# Redesigning a minibinder for a LuxR family regulator

The target is a LuxR family transcriptional regulator from a Verrucomicrobiota bacterium.

Target sequence: MKRITVLLVDDNRAMREGFRKLLELEDDLEVVGEADNGLQAIEIVKEIHPAVVLMDVAMPLLNGLHATRRILEVVPGTRVLMLSTIGDDGYVGRASAYGAMGDLLKQTCAGTMCDAIREVQKLAPAFDRTIRPAG

Starting binder: PESSSDELQFVLIILEQTLRRLEKKLEKFESQPSDKPDRYHKLKELRKSLSEKLKMLKSIIRSNN

Predicted complex (target, then binder):
């Protein structure tokens, strides 16, 4: 039984605990690590090669956008979903430019997070090689 | 601040939705016998933990407001 491995990256411990509990409801998902900043996230990804990273946008030291770029440079097979809040309107466009497969709103993501993880696991890494902007 | 009132509200929302999904899963286990009794037990323990965490967070949020 192969589980989709997930790394949680958010500088708020209570938020990470909430996401962990949500993901642990699912038999096919496994949280294999946590990070509280982008630099730590890069190091953990290099060691454990998670299938999916849930990446908070606004973090100290190294924000989620730059962390995403760095992670994909060192482990191109991993997939990144950004986590944002209402009021981060510009991040969606920037997240895609940094290689994120999509983004979730923290306020509403509990109903869609597990399915989003499953969807991006199916697509990457073929997504970045075969899906080019037609424009 | 390490945990703002807004961030605590987001955690509350996530945990409440998690508890609702958990209750649906437990309802399915109880209506459809399964060969995963350890999983069922783990989910019941998680329900107790989530309920206590929600109660604590609601108290903290009221104290901060």
């Amino acid at each position: 039984m192969k589980r989709i491995t997930v790394l949680l990256v958010d500088d708020n411990r209570a938020m990470r605990e909430g996401f962990r509990k949500l993901l642990e409801l699912e038999d096919d998902l496994e949280v294999v690590g946590e990070a509280d900043n982008g630099l730590q996230a890069i190091e953990i990804v290099k060691e454990i090669h998670p299938a999916v990273v849930l990446m908070d946008v606004a973090m100290p030291l190294l924000n989620g956008l730059h962390a995403t770029r760095r992670i994909l440079e060192v482990v191109p097979g991993t997939r990144v979903l950004m986590l944002s809040t209402i009021g981060d309107d510009g991040y969606v466009g920037r997240a895609s430019a940094y290689g994120a497969m999509g983004d979730l709103l923290k306020q509403t993501c509990a109903g869609t997070m597990c399915d989003a993880i499953r969807e991006v696991q199916k697509l990457a890494p073929a997504f970045d090689r075969t899906i080019r902007p037609a424009g | 601040p390490e945990s703002s009132s807004d961030e605590l509200q987001f955690v509350l929302i996530i945990l409440e939705q998690t508890l609702r999904r958990l209750e649906k899963k437990l309802e399915k286990f109880e209506s459809q016998p399964s060969d995963k009794p350890d999983r069922y037990h783990k989910l019941k323990e998680l329900r107790k933990s989530l309920s206590e965490k929600l109660k604590m967070l609601k108290s903290i949020i009221r104290s901060n407001n």

All structures and binding effects here are computed, and none has been measured.

## The two binder helices

The first design swaps I to V at position 14, L to F at 22 and S to R at 49. The binder's I14 rests on target G18 and F19, its L22 meets target L25, and its S49 hydrogen-bonds to target K21. Our calculations indicate that the trio disfavors binding. No reliable pose emerges, so the contacts cannot identify a culprit.

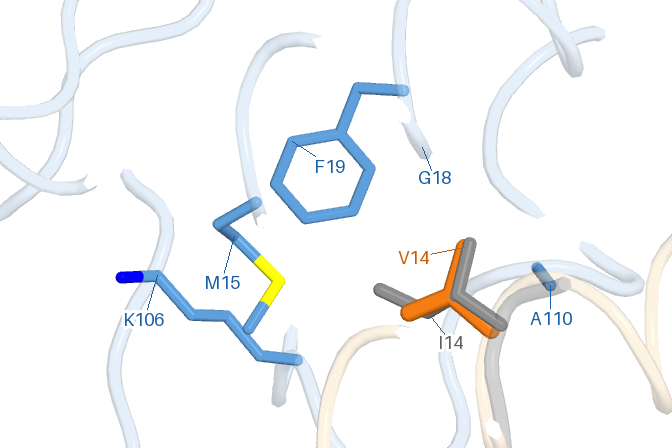
I to V at position 14 near target M15, G18 and F19, with the old side chain gray, the new one orange and target residues blue. Only one of the repeated predictions is pictured each time, with dashes for its possible hydrogen bonds; a bond that most other predictions lack is treated as absent in the text.

Next come S to P at position 3, L to F at 15 and Q to N at 17. Binder S3 has no steady partner, L15 lies against target G18, and Q17 against target A110. Predicted affinity is essentially unchanged. The new F15 spreads across target E17, G18 and K21, N17 keeps A110, and P3 grazes target N12, but binder E7 loses its hydrogen bond to N12. Gains and losses may cancel, and the starting binder remains the incumbent.

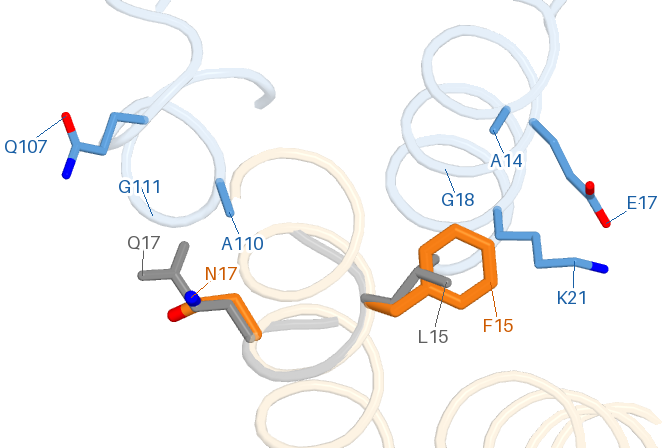
L to F at 15 and Q to N at 17, with target E17, G18, K21 and A110.

Another design changes R to Y at position 21, L to T at 22 and L to K at 46. The original residues form a salt bridge with target E26 and pack against target L25 and K21, respectively. Against the incumbent, the variant is at a predicted disadvantage. Its placement is uncertain, though a lysine beside target K21 could bring charge repulsion.

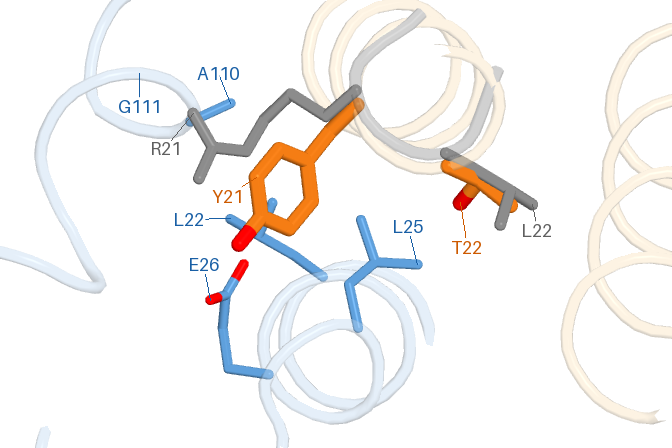
R to Y at 21 and L to T at 22, overlaid on the earlier pose near target L22, L25 and E26.

## The edges of the interface

S to N at position 3 alters a residue with no lasting target contact. With this swap, the modelled interaction stays about the same. The asparagine finds no partner either, which probably explains the tie, and the incumbent stays.

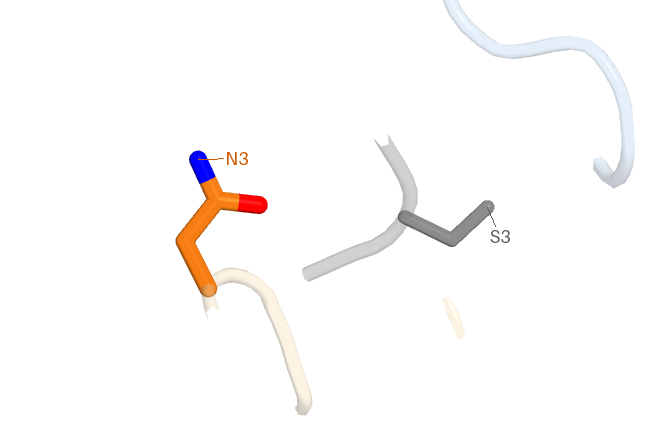
S to N at 3, with the old binder overlaid on the new pose and no target residue close enough to draw.

Now we try I to T at position 13, L to M at 22 and L to Y at 46. Binder I13 only brushes target Q107, while the two leucines sit on target L25 and K21. Honestly, this looks like a step backward in predicted binding. The complex is too uncertain to show which swap is responsible.

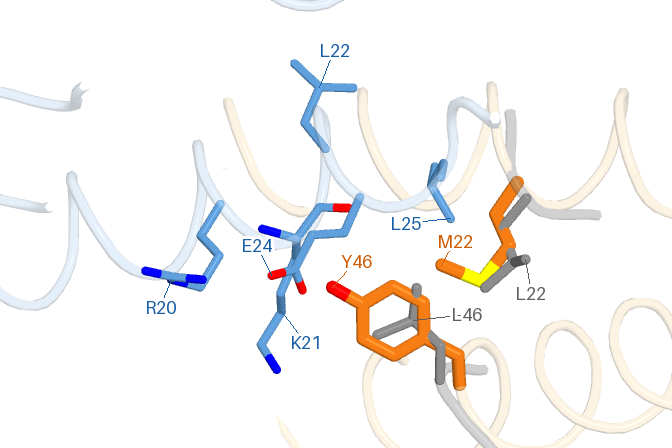
L to Y at 46 and L to M at 22, beside target K21, E24 and L25.

R to K at position 39 replaces an arginine that hydrogen-bonds to the backbone of target E24 and L25 and forms a salt bridge with target D27. The calculations say this swap disfavors the complex, and they give no dependable pose. Lysine keeps the charge, so the likely loss is arginine's branched tip, which can donate hydrogen bonds to several partners at once.

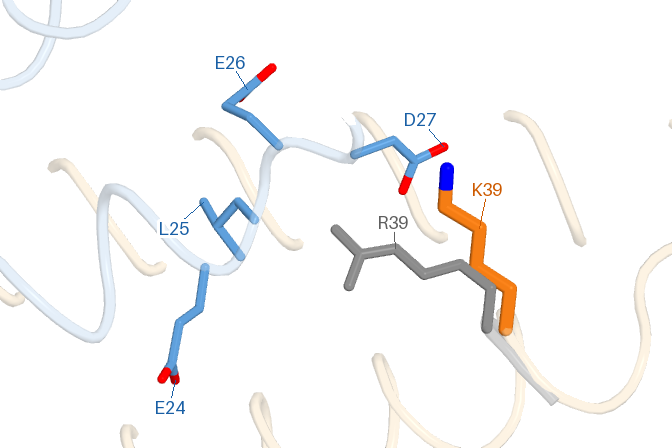
R to K at 39, overlaid on the earlier pose near target E24, L25 and D27.

The next design combines E to F at position 2, I to K at 14 and K to S at 36. Binder E2 has no regular contact, I14 covers target G18 and F19, and K36 pairs with target D27. Expected affinity drops. With no clear pose, plausible causes include pushing a charge into a nonpolar patch and giving up a salt bridge.

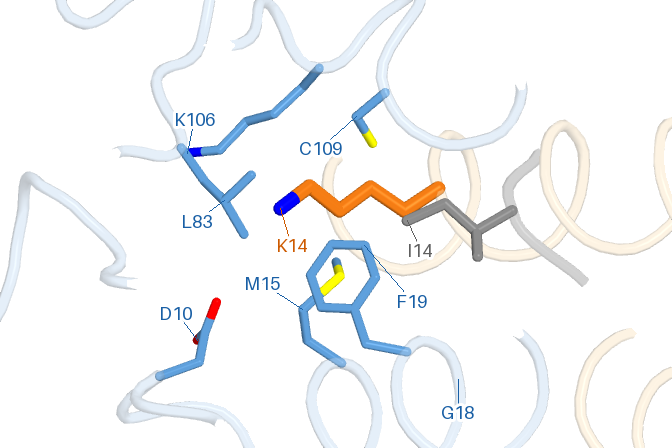
I to K at 14, surrounded by target M15, G18, F19 and K106.

## Along the target helix from A14 to L25

L to H at position 15 changes a leucine that packs against target G18. In computed binding, the advantage goes to the variant, which becomes the incumbent. The histidine only skims target A14, G18 and K21, so contacts do not explain the gain. A more polar side chain may simply suit this spot.

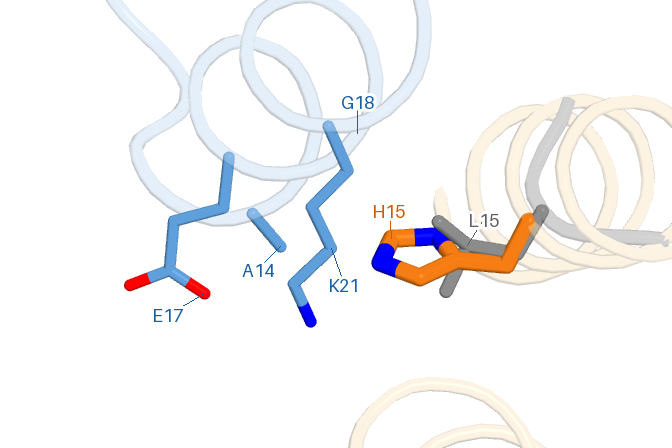
L to H at 15, facing target A14, G18 and K21.

R to Y at position 21, this time alone, replaces the arginine paired with target E26. Once it is introduced, the predicted interaction weakens. The tyrosine lies on target L22, L25 and E26 and hydrogen-bonds to E26. Binder I13 and Q17 gain contacts with target Q107, while binder T18 loses target L25. In this setting, the additions apparently do not repay the lost salt bridge and packing.

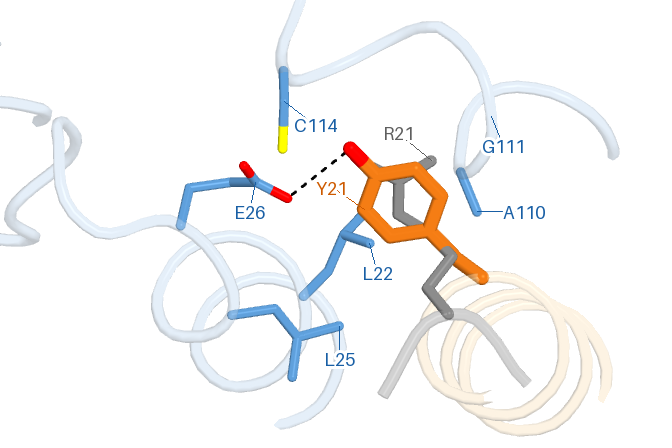
R to Y at 21, with target L22, L25 and E26.

Then come T to F at position 18, K to R at 25 and K to Y at 36. Binder T18 nestles against target K21, L22 and L25, binder K25 touches target L25 and pairs with E26, and K36 pairs with target D27. This one looks like a big step backward for predicted binding. No convincing complex forms in the model. The ring may be too bulky for position 18, and tyrosine cannot supply the charge at 36.

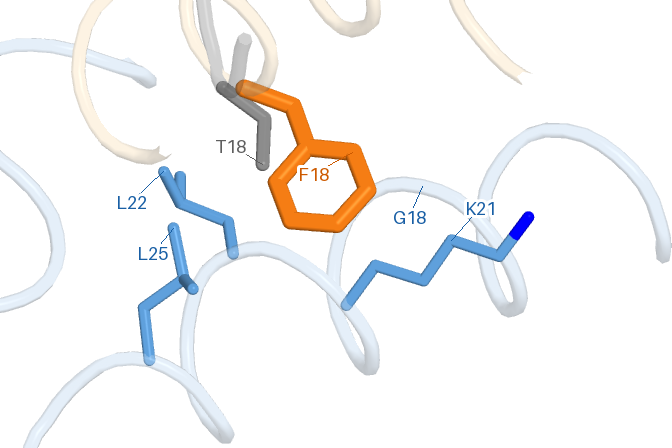
T to F at 18, next to target G18, K21, L22 and L25.

A further design takes T to I at position 18, L to F at 43 and L to A at 46. All three old residues touch target L25, and those at 18 and 46 also reach target K21. Our calculations indicate that the set works against binding. Binder F43 keeps L25, but I18 touches only target G18 and L22, and A46 loses steady contact. Thinner coverage of target K21 and L25 is a likely cost.

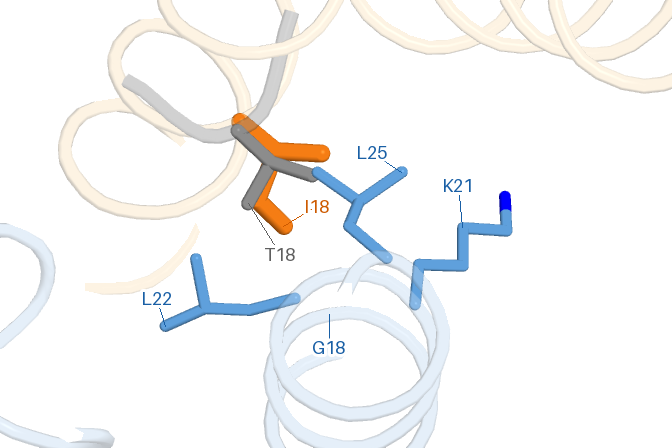
T to I at 18, alongside target G18, K21, L22 and L25.

T to V at position 18 isolates the threonine that meets target K21, L22 and L25. Modelled affinity is about unchanged, and the incumbent stands. Valine keeps K21 and L22 while letting go of L25. It has nearly threonine's shape, suggesting that the hydroxyl matters little here.

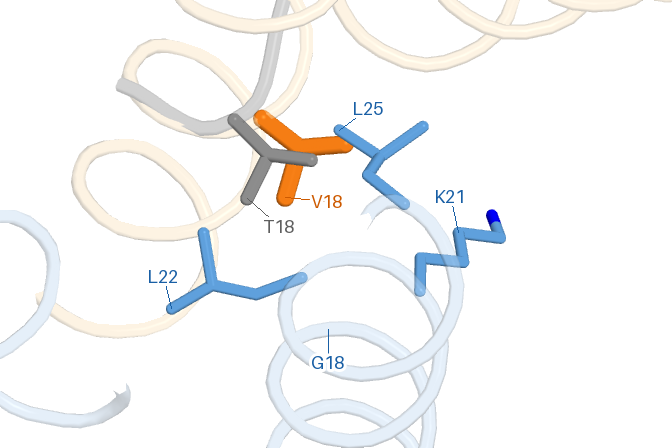
T to V at 18, opposite target K21, L22 and L25.

## Around target L25 and N12

L to N at position 43 alters a leucine resting on target L25. The predicted advantage lies with the incumbent. The asparagine hardly reaches L25, and binder R39 loses its packing on target D27. Binder I14 picks up target A110, but binder E7 comes near the like-charged target D11. In this background, the polar residue seems to give up packing without earning a hydrogen bond.

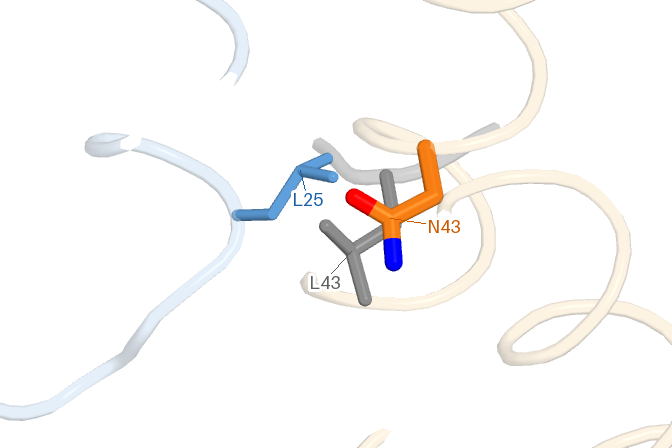
L to N at 43, beside target L25.

Next are E to T at position 7, I to T at 13 and S to N at 49, where the old residues lightly touch target N12, Q107 and K21, respectively. With these swaps, the computed interaction weakens sharply. There is no trustworthy pose, and such faint original contacts do not explain so large a loss.

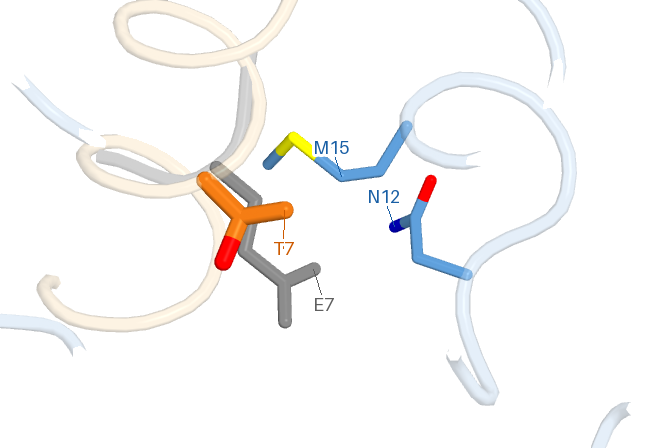
E to T at 7, near target N12 and M15.

## The nonpolar center

This design brings together I to V at position 14, T to V at 18 and L to I at 46. Binder I14 sits on target G18 and F19, T18 on target K21, L22 and L25, and L46 on target K21 and L25. It looks like an improvement in predicted binding, and it takes over as the incumbent.

Binder V14 adds target M15, V18 keeps target K21 and L22, and I46 keeps target L25. Elsewhere, binder H15 settles on target G18, I13 packs on target Q107, and Q17 hydrogen-bonds to that residue's backbone. Compact branched side chains may let the helix seat more closely, though no single swap can claim the gain.

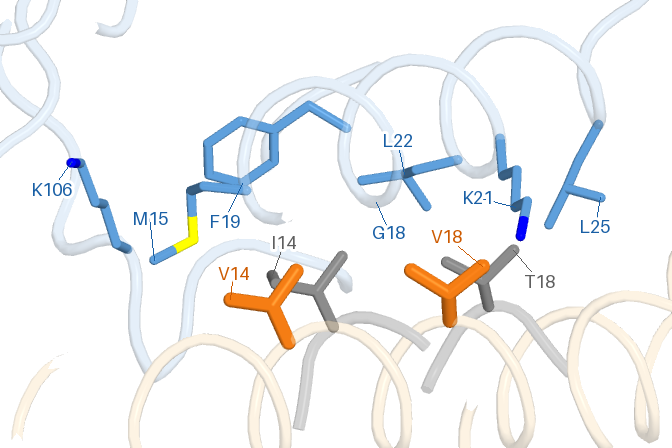
I to V at 14 and T to V at 18, against target M15, G18, F19, K21 and L22.

From there we try E to K at position 7, V to E at 14 and L to D at 43. The outgoing residues pack on target N12, the target's M15–G18–F19 patch and target L25, respectively. The calculations indicate that these swaps strongly disfavor binding. The pose is unresolved, but two acids placed against nonpolar surfaces would probably be costly, since they must shed water there.

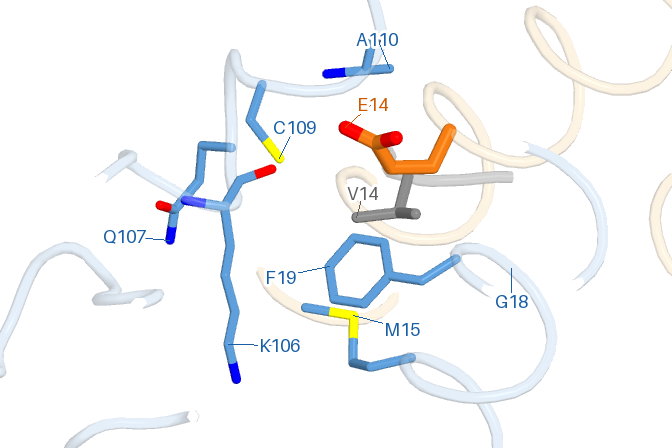
V to E at 14, among target M15, G18, F19 and K106.

## The flanks at target Q107 and E26

Another design makes three swaps: D to R at position 6, F to T at 10 and R to Y at 21. Binder D6 has no stable contact, F10 leans on target T85 and Q107, and R21 touches target L25 and pairs with E26. Predicted affinity improves, making this the incumbent.

Binder R6 remains unengaged. T10 hydrogen-bonds to target Q107 and packs on M15 and K106, while Y21 hydrogen-bonds to target E26 and covers L22, L25 and G111. Binder V14 also reaches target K106, although E7 sits near the acidic target D10 and D11. Tyrosine fared worse alone in an earlier background, so its value probably depends on the accompanying swaps.

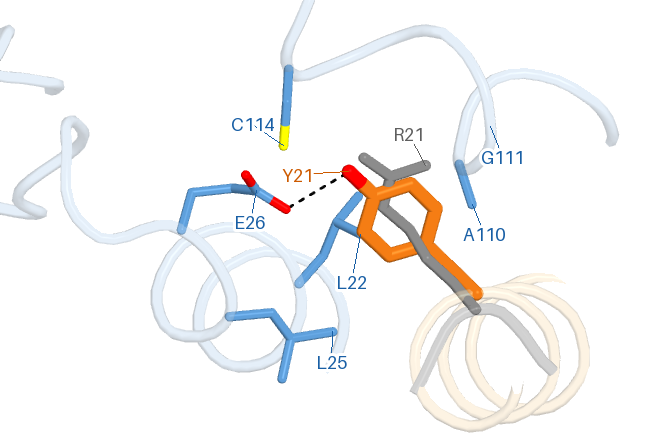
R to Y at 21, with target L22, L25, E26 and G111.

Now come L to A at position 22, L to N at 43 and S to D at 49. Both leucines contact target L25, and the serine hydrogen-bonds to target K21. The computed advantage goes to the variant, and all three swaps are kept.

Binder A22 and N43 both pack on target L25, and N43 now hydrogen-bonds to its backbone. D49 only grazes target K21. Binder K25 shifts its packing from target L25 to E26, and Q17 loses target A110. The small alanine may give asparagine room for the bond it lacked earlier, but that pairing is not tested separately.

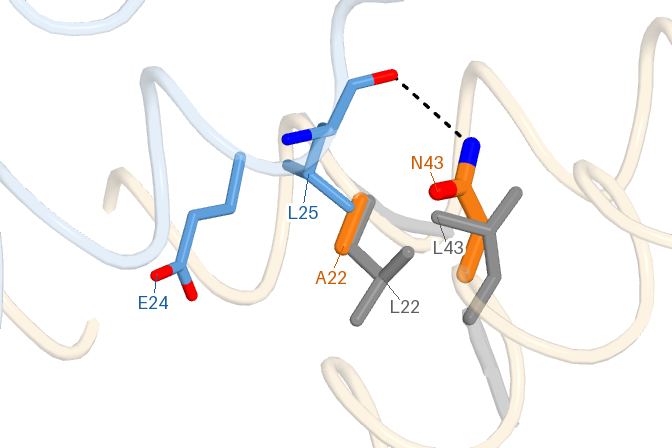
L to N at 43 and L to A at 22, around target E24 and L25.

## The whole interface

That last design is the best overall, with predicted binding far better than the start and a confidently modelled interface.

Final binder: PESSSRELQTVLIVHEQVLRYAEKKLEKFESQPSDKPDRYHKNKEIRKDLSEKLKMLKSIIRSNN

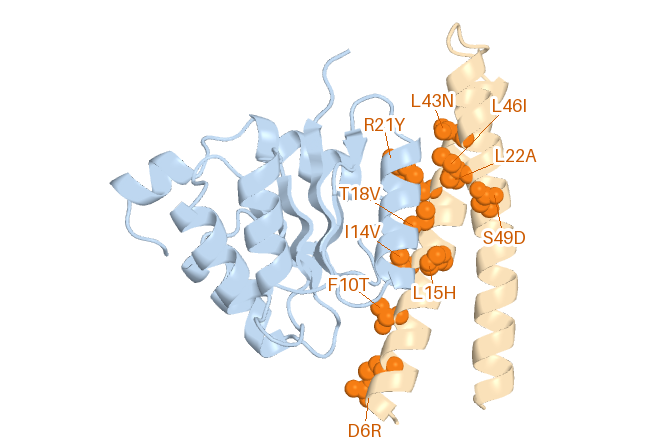
The final complex, with the target pale blue, the binder pale orange and side chains that differ from the start as orange spheres.

The predictions favor a compact, nonpolar center: binder V11 on target A14 and M15, V14 on target M15 and F19, V18 on target L22, and I46 on target K21, E24 and L25. Beside it, they favor histidine over leucine at binder position 15.

Polar anchors surround that center. Arginine at binder position 39, gripping target D27 and the nearby backbone, has the clearest support. Binder lysines 25, 36 and 53 pair with target E26, D27 and E17, and binder Q17 bonds to the backbone of target Q107. The binder's T10, Y21, A22 and N43 are favored only as parts of combinations, and Y21 and N43 each lower predicted binding when tried alone in an earlier design.

The predictions argue against lysine at binder position 39. More tentatively, because these swaps come in groups, they discourage a charge at 14, a bulky ring at 18, an acid at 43, and removing the lysine at 36 or the branched nonpolar side chain at 46.